# Nanobody recognition of an Amycolatopsis polyketide cyclase/dehydrase

The target is a polyketide cyclase/dehydrase from Amycolatopsis, or possibly one domain of that protein. Its site combines a helix face, a largely nonpolar patch of strands, and loops bearing charged and aromatic side chains.

Target sequence: MTLTTPGRAETRTISVAAPPARVLEYLADPRHIPEWAPRFATAVDHDHDDIWRVQTEGGPQRVAVRVAADHGVVDVVSADAPNLGLFTRVVPNLTGAELIFSLFFPDGTDPSAVDAQMVVVGEELRAVRDRVESGR

Starting nanobody (VHH): EVQLLESGGGEVQPGGSLRLSCAASGFTFSKSILSWYRQAPGKQREWVSVITDSGSTYYAESVKGRFTISRDNAKNTLYLQMSSLRAEDTAVYYCAKLRYKKIGQLEAYWGQGTLVTVKP

Predicted starting complex, target first:
């Protein structure tokens, strides 16, 4: 009995001068999360199955990291609220890749906090691109 | 525990300048994402600018080129230098500290606000 009403959705993209497989390989390893999302995560440790413990300013949180590499998917979602998080797609863009981050926000989320979140998402996209393109 | 105290608001003529300050305590200032927001009478609160812990700055299009956000980590103080002020800049300006509630879900701790009025 969940209503079928979408929340606010925000999507940002970046073109990466590397094959999709290299972008996916980098993103699929949750140990890299502090490298491209340092404002969210200072440390990441494996918990069990697809669940990882993430150290944040507000304390430890658990995320589920869901990878379907043959379909360009790396989702990192809250373990206790899995409709919230970062929904990632990597698609071919000619000889390179297009990296797509989508986020969804519940009703009542402060619109100005969403705007700030999307600034951070832009930095995250650039960090992934820069790391993948440099071979790091 | 988190405290954010804005100051520096006041009345100014169009084309004028003001510098807002936000004194912060109760958290590790140097590692925080900090922001300015504003709310004009009868309007929704809107984002003005953000500065990250690495010092990168971002601005809403409506203030780009006129406002400068900066931070002084030694004094735990966030600043907003406003220039070329216009009537539409009249608002209560809020300092905010951003923190993740969940992955992809930032939330803000707000200050009390300081009023900026641009009048001819």
């Amino acid at each position: 009995m969940t209503l079928t009403t979408p929340g606010r959705a925000e999507t940002r993209t970046i073109s990466v001068a590397a094959p999709p497989a290299r972008v996916l390989e980098y993103l699929a390893d949750p140990r890299h999360i502090p490298e491209w999302a340092p404002r969210f995560a200072t440390a990441v440790d494996h918990d069990h199955d697809d669940i990882w413990r993430v150290q944040t300013e507000g304390g430890p949180q658990r995320v589920a990291v869901r990878v379907a590499a043959d379909h360009g998917v790396v989702d990192v979602v809250s373990a206790d609220a899995p409709n919230l998080g970062l929904f990632t797609r990597v698609v071919p863009n000619l000889t390179g890749a297009e990296l797509i981050f989508s986020l969804f926000f519940p009703d009542g989320t402060d619109p100005s906090a969403v705007d700030a979140q999307m600034v951070v998402v832009g930095e995250e996209l650039r960090a992934v691109r820069d790391r993948v393109e440099s071979g790091r | 525990e988190v405290q954010l105290l804005e100051s520096g608001g006041g009345e100014v003529q169009p084309g004028g300048s003001l510098r807002l300050s936000c004194a912060a305590s109760g958290f590790t200032f140097s590692k925080s994402i900090l922001s300015w927001y504003r709310q004009a009478p009868g309007k929704q609160r809107e984002w003005v600018s953000v500065i990250t812990d690495s010092g990168s700055t971002y601005y809403a299009e409506s203030v780009k080129g006129r406002f400068t956000i900066s931070r002084d980590n030694a004094k735990n103080t966030l600043y907003l230098q406003m220039s070329s002020l216009r009537a539409e800049d009249t608002a209560v300006y809020y300092c905010a500290k951003l923190r993740y509630k969940k992955i992809g879900q930032l939330e803000a701790y707000w200050g009390q606000g300081t009023l900026v009025t641009v009048k001819p």

All structures and outcomes here are computed, and none has been measured. Numbering is sequential along each chain and follows no antibody scheme.

At the start, the binder's CDR2 meets target R39, while its framework residues Y37 and W47 rest on the helix. CDR3 reaches across target F40, the strands and Q117. Each variant is compared with the working design, the best so far, and its substitutions are carried forward only if it ranks higher.

## Around target R39 and F40

Trial 1 combines S54A and Y100Q, which, per the model, probably impair recognition of the target. In the working design, binder S54 hydrogen-bonds to target R39, and binder Y100 lies against target R39, F40 and Q117, with a hydrogen bond to Q117. The variant cannot be placed reliably, so its contacts are unknown. Losing either the serine hydroxyl or the aromatic ring could be responsible.

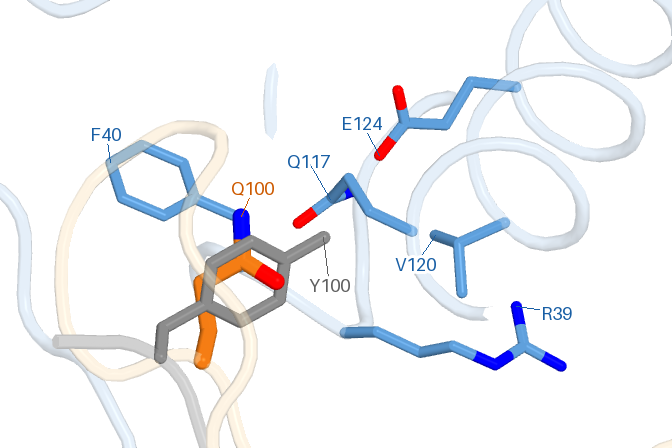
Y100Q beside target R39, F40 and Q117, with the old side chain gray, the new one orange and target residues blue. These views use one predicted model apiece and draw its polar contacts as dashes; the text goes by what most predictions agree on, which may be fewer bonds.

Trial 2 makes I33L in CDR1, and its predicted effect is affinity-enhancing. The isoleucine rests against target R39, whereas the leucine meets target V120 on the helix. Moving the branch point plausibly gives a side chain of the same size a better nonpolar partner. I33L joins the working design.

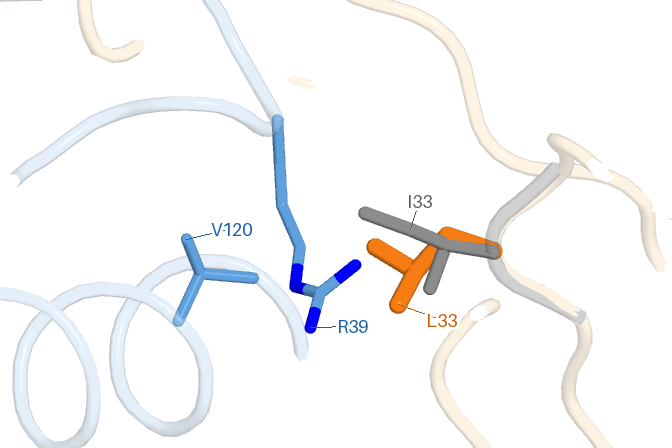
I33L with target R39 and V120.

For trial 3, K102S with I103V, the takeaway is that predicted binding holds steady. Binder K102 only grazes the target, as does the serine. Valine at 103 loses target V76 but keeps F40, V63, V77, S78 and G85, which suggests that this patch accepts a slightly smaller hydrophobic residue. Neither substitution is kept.

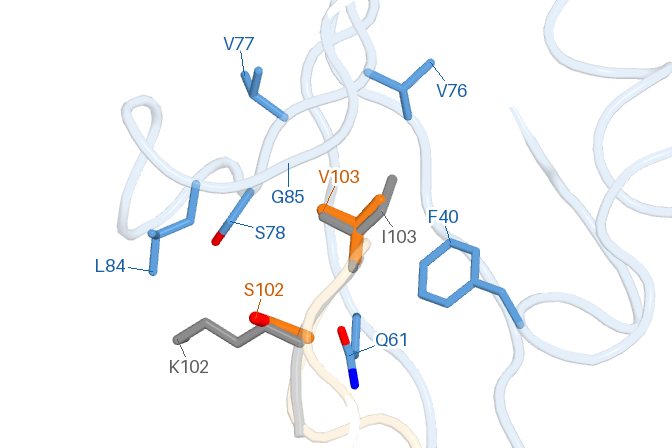
K102S and I103V with target F40, Q61, V76, V77, S78 and G85.

Carrying Y100N in trial 4, the binder is predicted to bind less well than the working design. Asparagine still touches target F40 but gives up the tyrosine's packing against R39 and Q117 and its hydrogen bond to Q117. Binder L33 gains contact with target R39, apparently without making up the loss. A small amide seems unable to span what the ring covers.

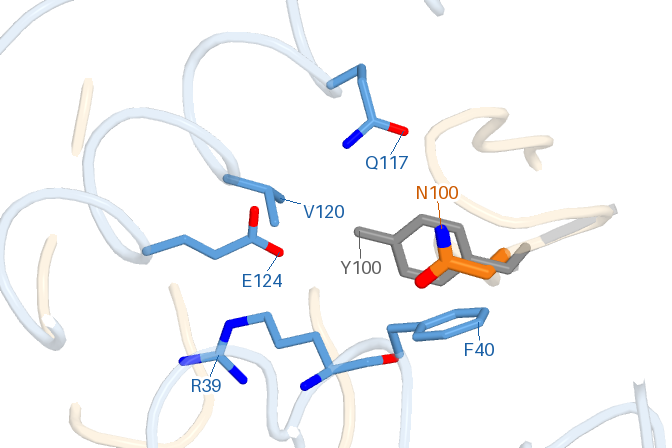
Y100N with target R39, F40 and Q117.

In trial 5, D53K produces much looser predicted binding. The aspartate forms a salt bridge with target R39, while the lysine variant has no dependable modelled position. The likely cause is the charge reversal, which removes an attraction and brings like charges together.

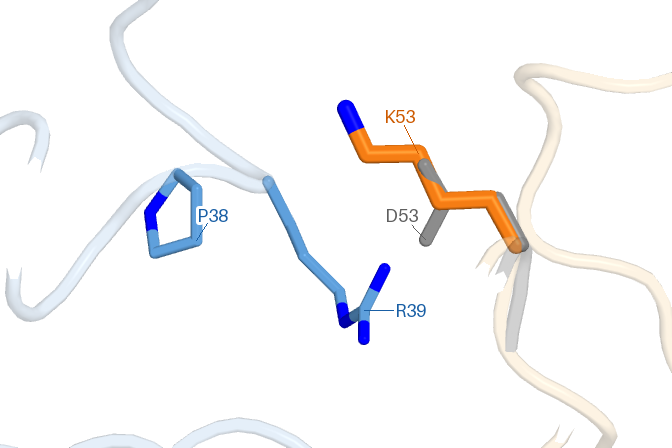
D53K, overlaid on the earlier design's pose, with target P38 and R39.

## CDR2 between the helix and the arginine loop

Trial 6 makes V50L, which the model suggests enhances recognition. The valine contacts target V119, and the longer leucine contacts A116, about one helical turn away. The extra reach may fit this nonpolar face more closely. V50L is carried forward alongside I33L.

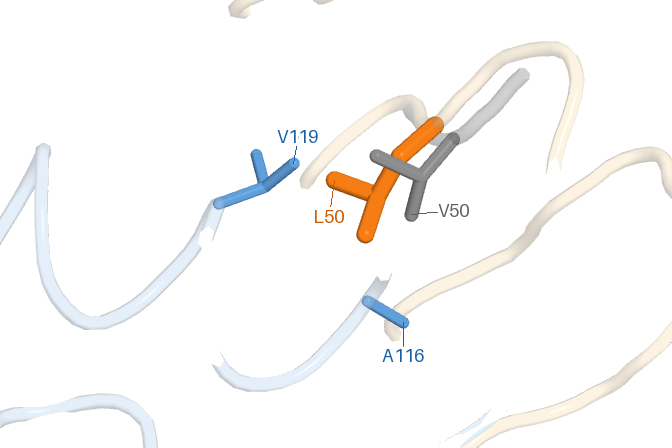
V50L with target A116 and V119.

Trial 7, L50W, is computed to be affinity-reducing. Tryptophan exchanges target A116 for V119 and V120, and the salt bridge from binder D53 to target R39 disappears. The bulky ring probably shifts CDR2, making leucine the best fit of the three sizes compared here.

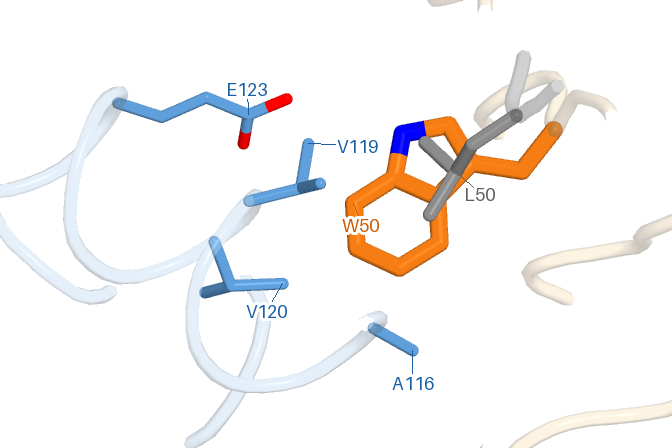
L50W with target A116, V119, V120 and E123.

Trial 8 pairs S54D with K101E, and the upshot is that predicted binding improves. At binder position 54, a hydrogen bond to target R39 becomes a salt bridge. Position 101 bonds to target Q61 through its backbone with either side chain. Elsewhere, binder W47 gains target A116, while binder Y37 loses its hydrogen bond to target S112. Target Q117 loses packing from binder Y100 and the backbone bond from binder Q105.

Added negative charge beside the arginine is an appealing explanation, but the trial does not separate the substitutions. Both enter the working design.

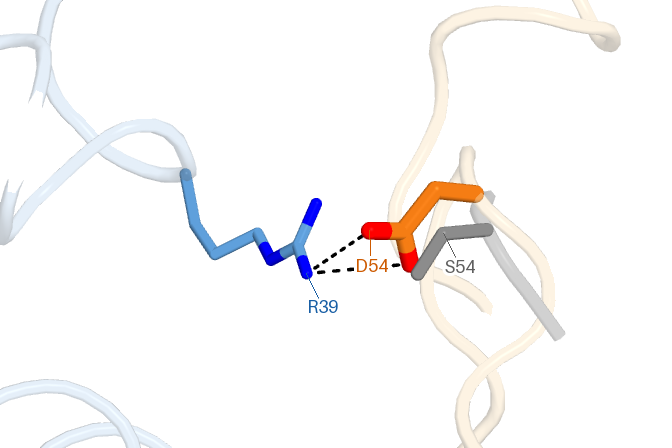
S54D with target R39.

With T52I in trial 9, the binder is impaired in modelled binding. Isoleucine keeps the threonine's contact with target R39 and adds E123. Binder L50, Y58 and Y100 also gain helix contacts, while binder Q105 loses target L84. A fully nonpolar group between charged residues may be costly, though the contacts alone do not explain the decline.

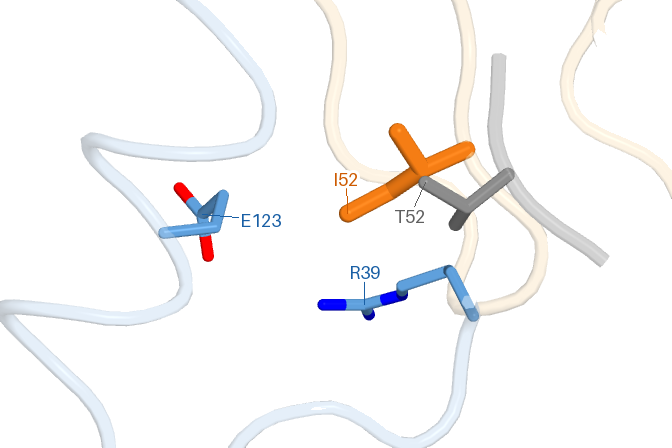
T52I with target R39 and E123.

## CDR3 and CDR1 near target E57 and the helix

In trial 10, L98I produces far looser predicted binding. The leucine only brushes target E57 and A116, and the isoleucine only brushes A113 and A116. Other contacts rearrange: binder Y37, Y58 and Y100 gain helix contacts, but binder W47 loses target A116, and binder Q105 loses target L84 and its hydrogen bond to the F104 backbone. Branching next to the main chain may reshape CDR3, so a residue with little direct contact can still matter.

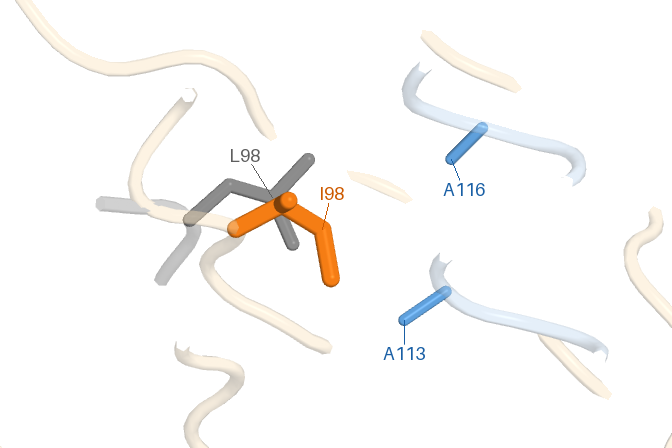
L98I with target A113 and A116.

Trial 11 combines S32R and G104A, which, according to the model, probably impair recognition severely. Arginine turns a faint contact with target E57 into packing and a salt bridge. Binder G104 has a backbone hydrogen bond to target Q117, whereas the alanine presses against target G85 and L103. Binder Q105 trades its bond to target F104 for one to Q117. Crowding at either substituted position could outweigh the new salt bridge.

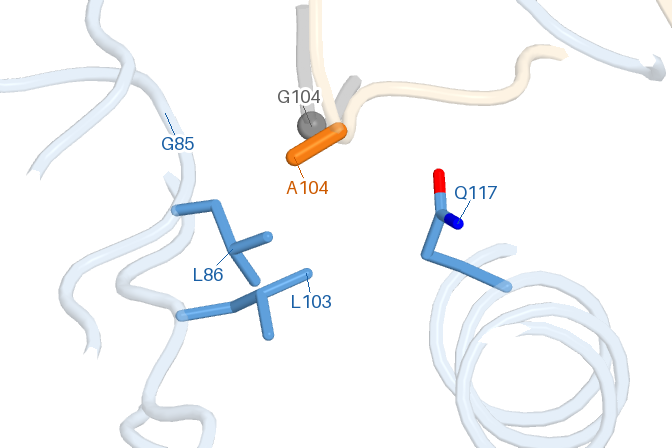
G104A with target G85, L86, L103 and Q117.

Trial 12 makes S32M, a substitution predicted to reduce affinity. Methionine lies against target E57, which the serine hardly reaches, and the gains elsewhere include a salt bridge from binder R99 to the same glutamate. These added contacts do not account for the result. Position 32 may simply suit a small polar residue.

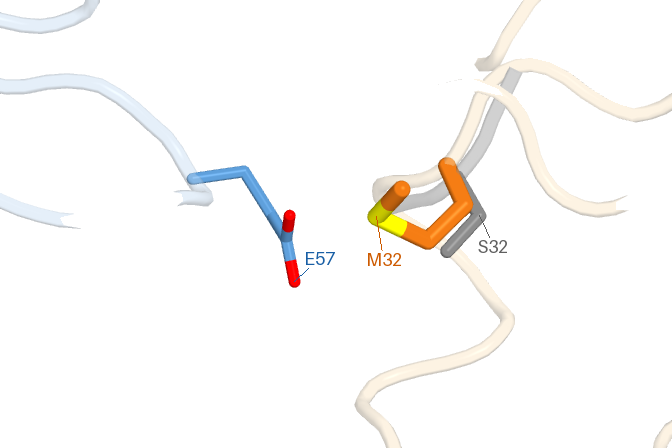
S32M with target E57.

The takeaway for R99H, in trial 13, is that computed binding stays about level. The arginine rests on target E57, while histidine only skims it. Binder Q105 gains a backbone bond to target Q117, and binder W47 loses target A116. The arginine's contact appears dispensable or compensated, and the working design stays as it is.

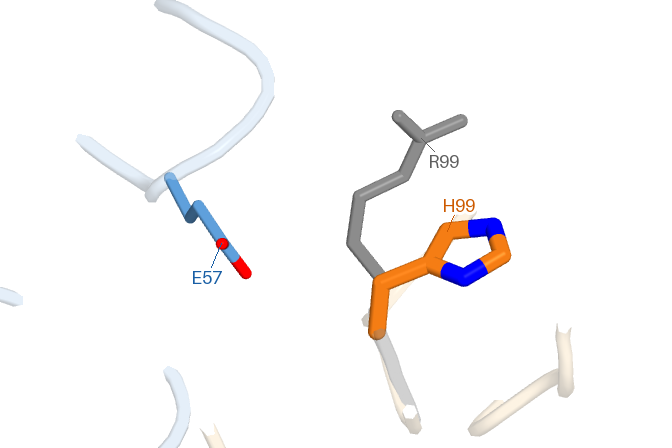
R99H with target E57.

Carrying L33D in trial 14, the binder is greatly impaired in predicted binding. Leucine by now makes only light contact with target V120, and the aspartate variant yields no trustworthy arrangement of the complex. A carboxylate probably pays heavily for shedding water at a position that accommodates isoleucine and leucine.

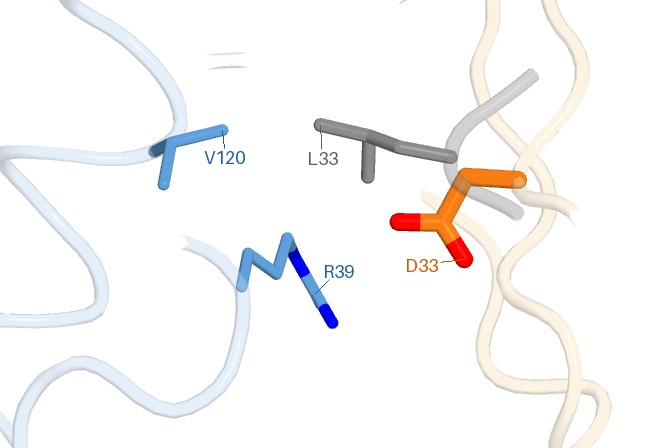
L33D with target R39 and V120.

## The strand patch and its neighbouring loops

In trial 15, G104R gives looser predicted binding than the working design. Arginine keeps the backbone bond to target Q117, contacts F40, G85 and L86, and forms a salt bridge with E124. However, binder I103 loses target V76 and V77, and binder E101 loses its backbone bond to target Q61. Making room for a side chain seems to displace the neighbouring part of CDR3 from the strands.

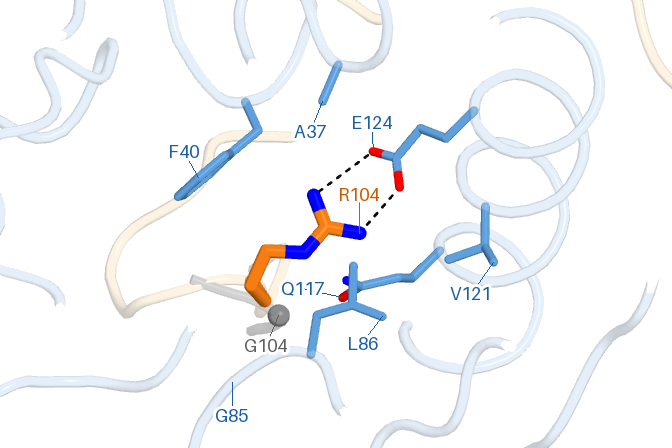
G104R with target F40, G85, L86, Q117 and E124.

Trial 16 makes Q105I, which, per the model, probably leaves recognition intact. Glutamine contacts target L84 and hydrogen-bonds to the backbone of target F104. Isoleucine instead lies against target F105, perhaps an even exchange of polar for hydrophobic contact. The working design keeps glutamine.

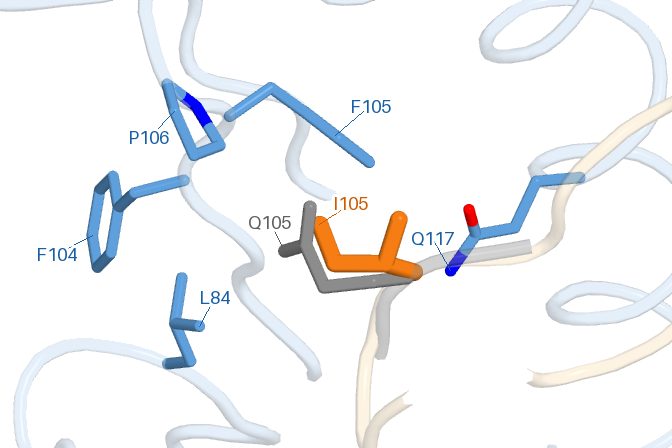
Q105I with target L84, F104 and F105.

Trial 17 combines D53E with E101K, and the pair is predicted to be affinity-enhancing. Glutamate at 53 preserves the salt bridge to target R39, and the restored lysine at 101 preserves the backbone bond to target Q61. Binder Y37, Y100 and Q105 regain contacts with target S112, Q117 and F105, respectively, while binder W47 and R99 lose target A116 and E57. The longer acid may let the interface settle differently, but the charge change at 101 could also contribute. Both are kept.

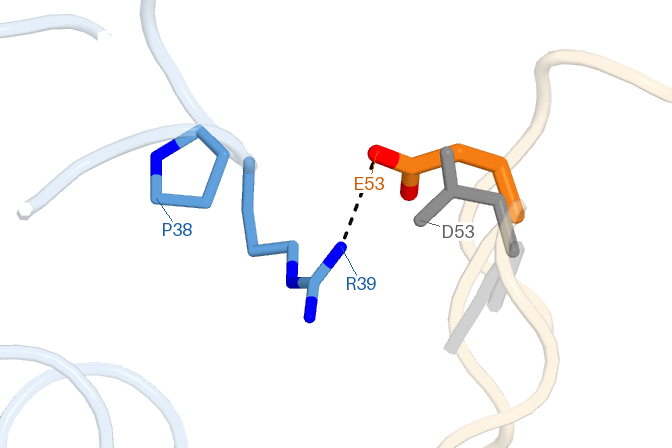
D53E with target P38 and R39.

## The interface as a whole

The best design carries I33L, V50L, D53E and S54D, with position 101 back at its starting lysine. It ranks far above the start in predicted binding, and its interface is modelled with confidence.

Final sequence: EVQLLESGGGEVQPGGSLRLSCAASGFTFSKSLLSWYRQAPGKQREWVSLITEDGSTYYAESVKGRFTISRDNAKNTLYLQMSSLRAEDTAVYYCAKLRYKKIGQLEAYWGQGTLVTVKP

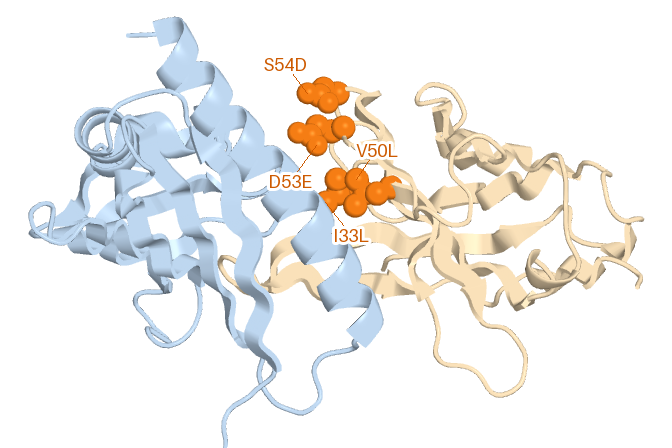
The final complex, with the target pale blue, the binder pale orange and side chains that differ from the start as orange spheres.

The predictions favor a binder that surrounds target R39 with acids at 53 and 54, threonine at 52 and tyrosine at 100. The case for negative charge is clearest at 53, since position 54 changes only in paired substitutions. Near the helix, they favor medium-sized nonpolar side chains, with leucine preferred at binder positions 33 and 50, although neither is a prominent contact in the final model.

Binder Y37, W47, Y58 and L106 line the helix, binder I103 covers the strand patch, and binder K97 and R45 pair with target E57 and D110. Of these, only I103 is varied, and valine appears acceptable there. Binder positions 99, 102 and 105 also tolerate the substitutions tried.

The predictions disfavor positive charge at binder position 53, an acid at 33, a bulky ring at 50, isoleucine at 52 or 98, a small amide at 100, and larger residues in place of S32 or G104. Several of these substitutions add contacts yet rank lower, which suggests that this site rewards side chains that fit without disturbing the loops around them.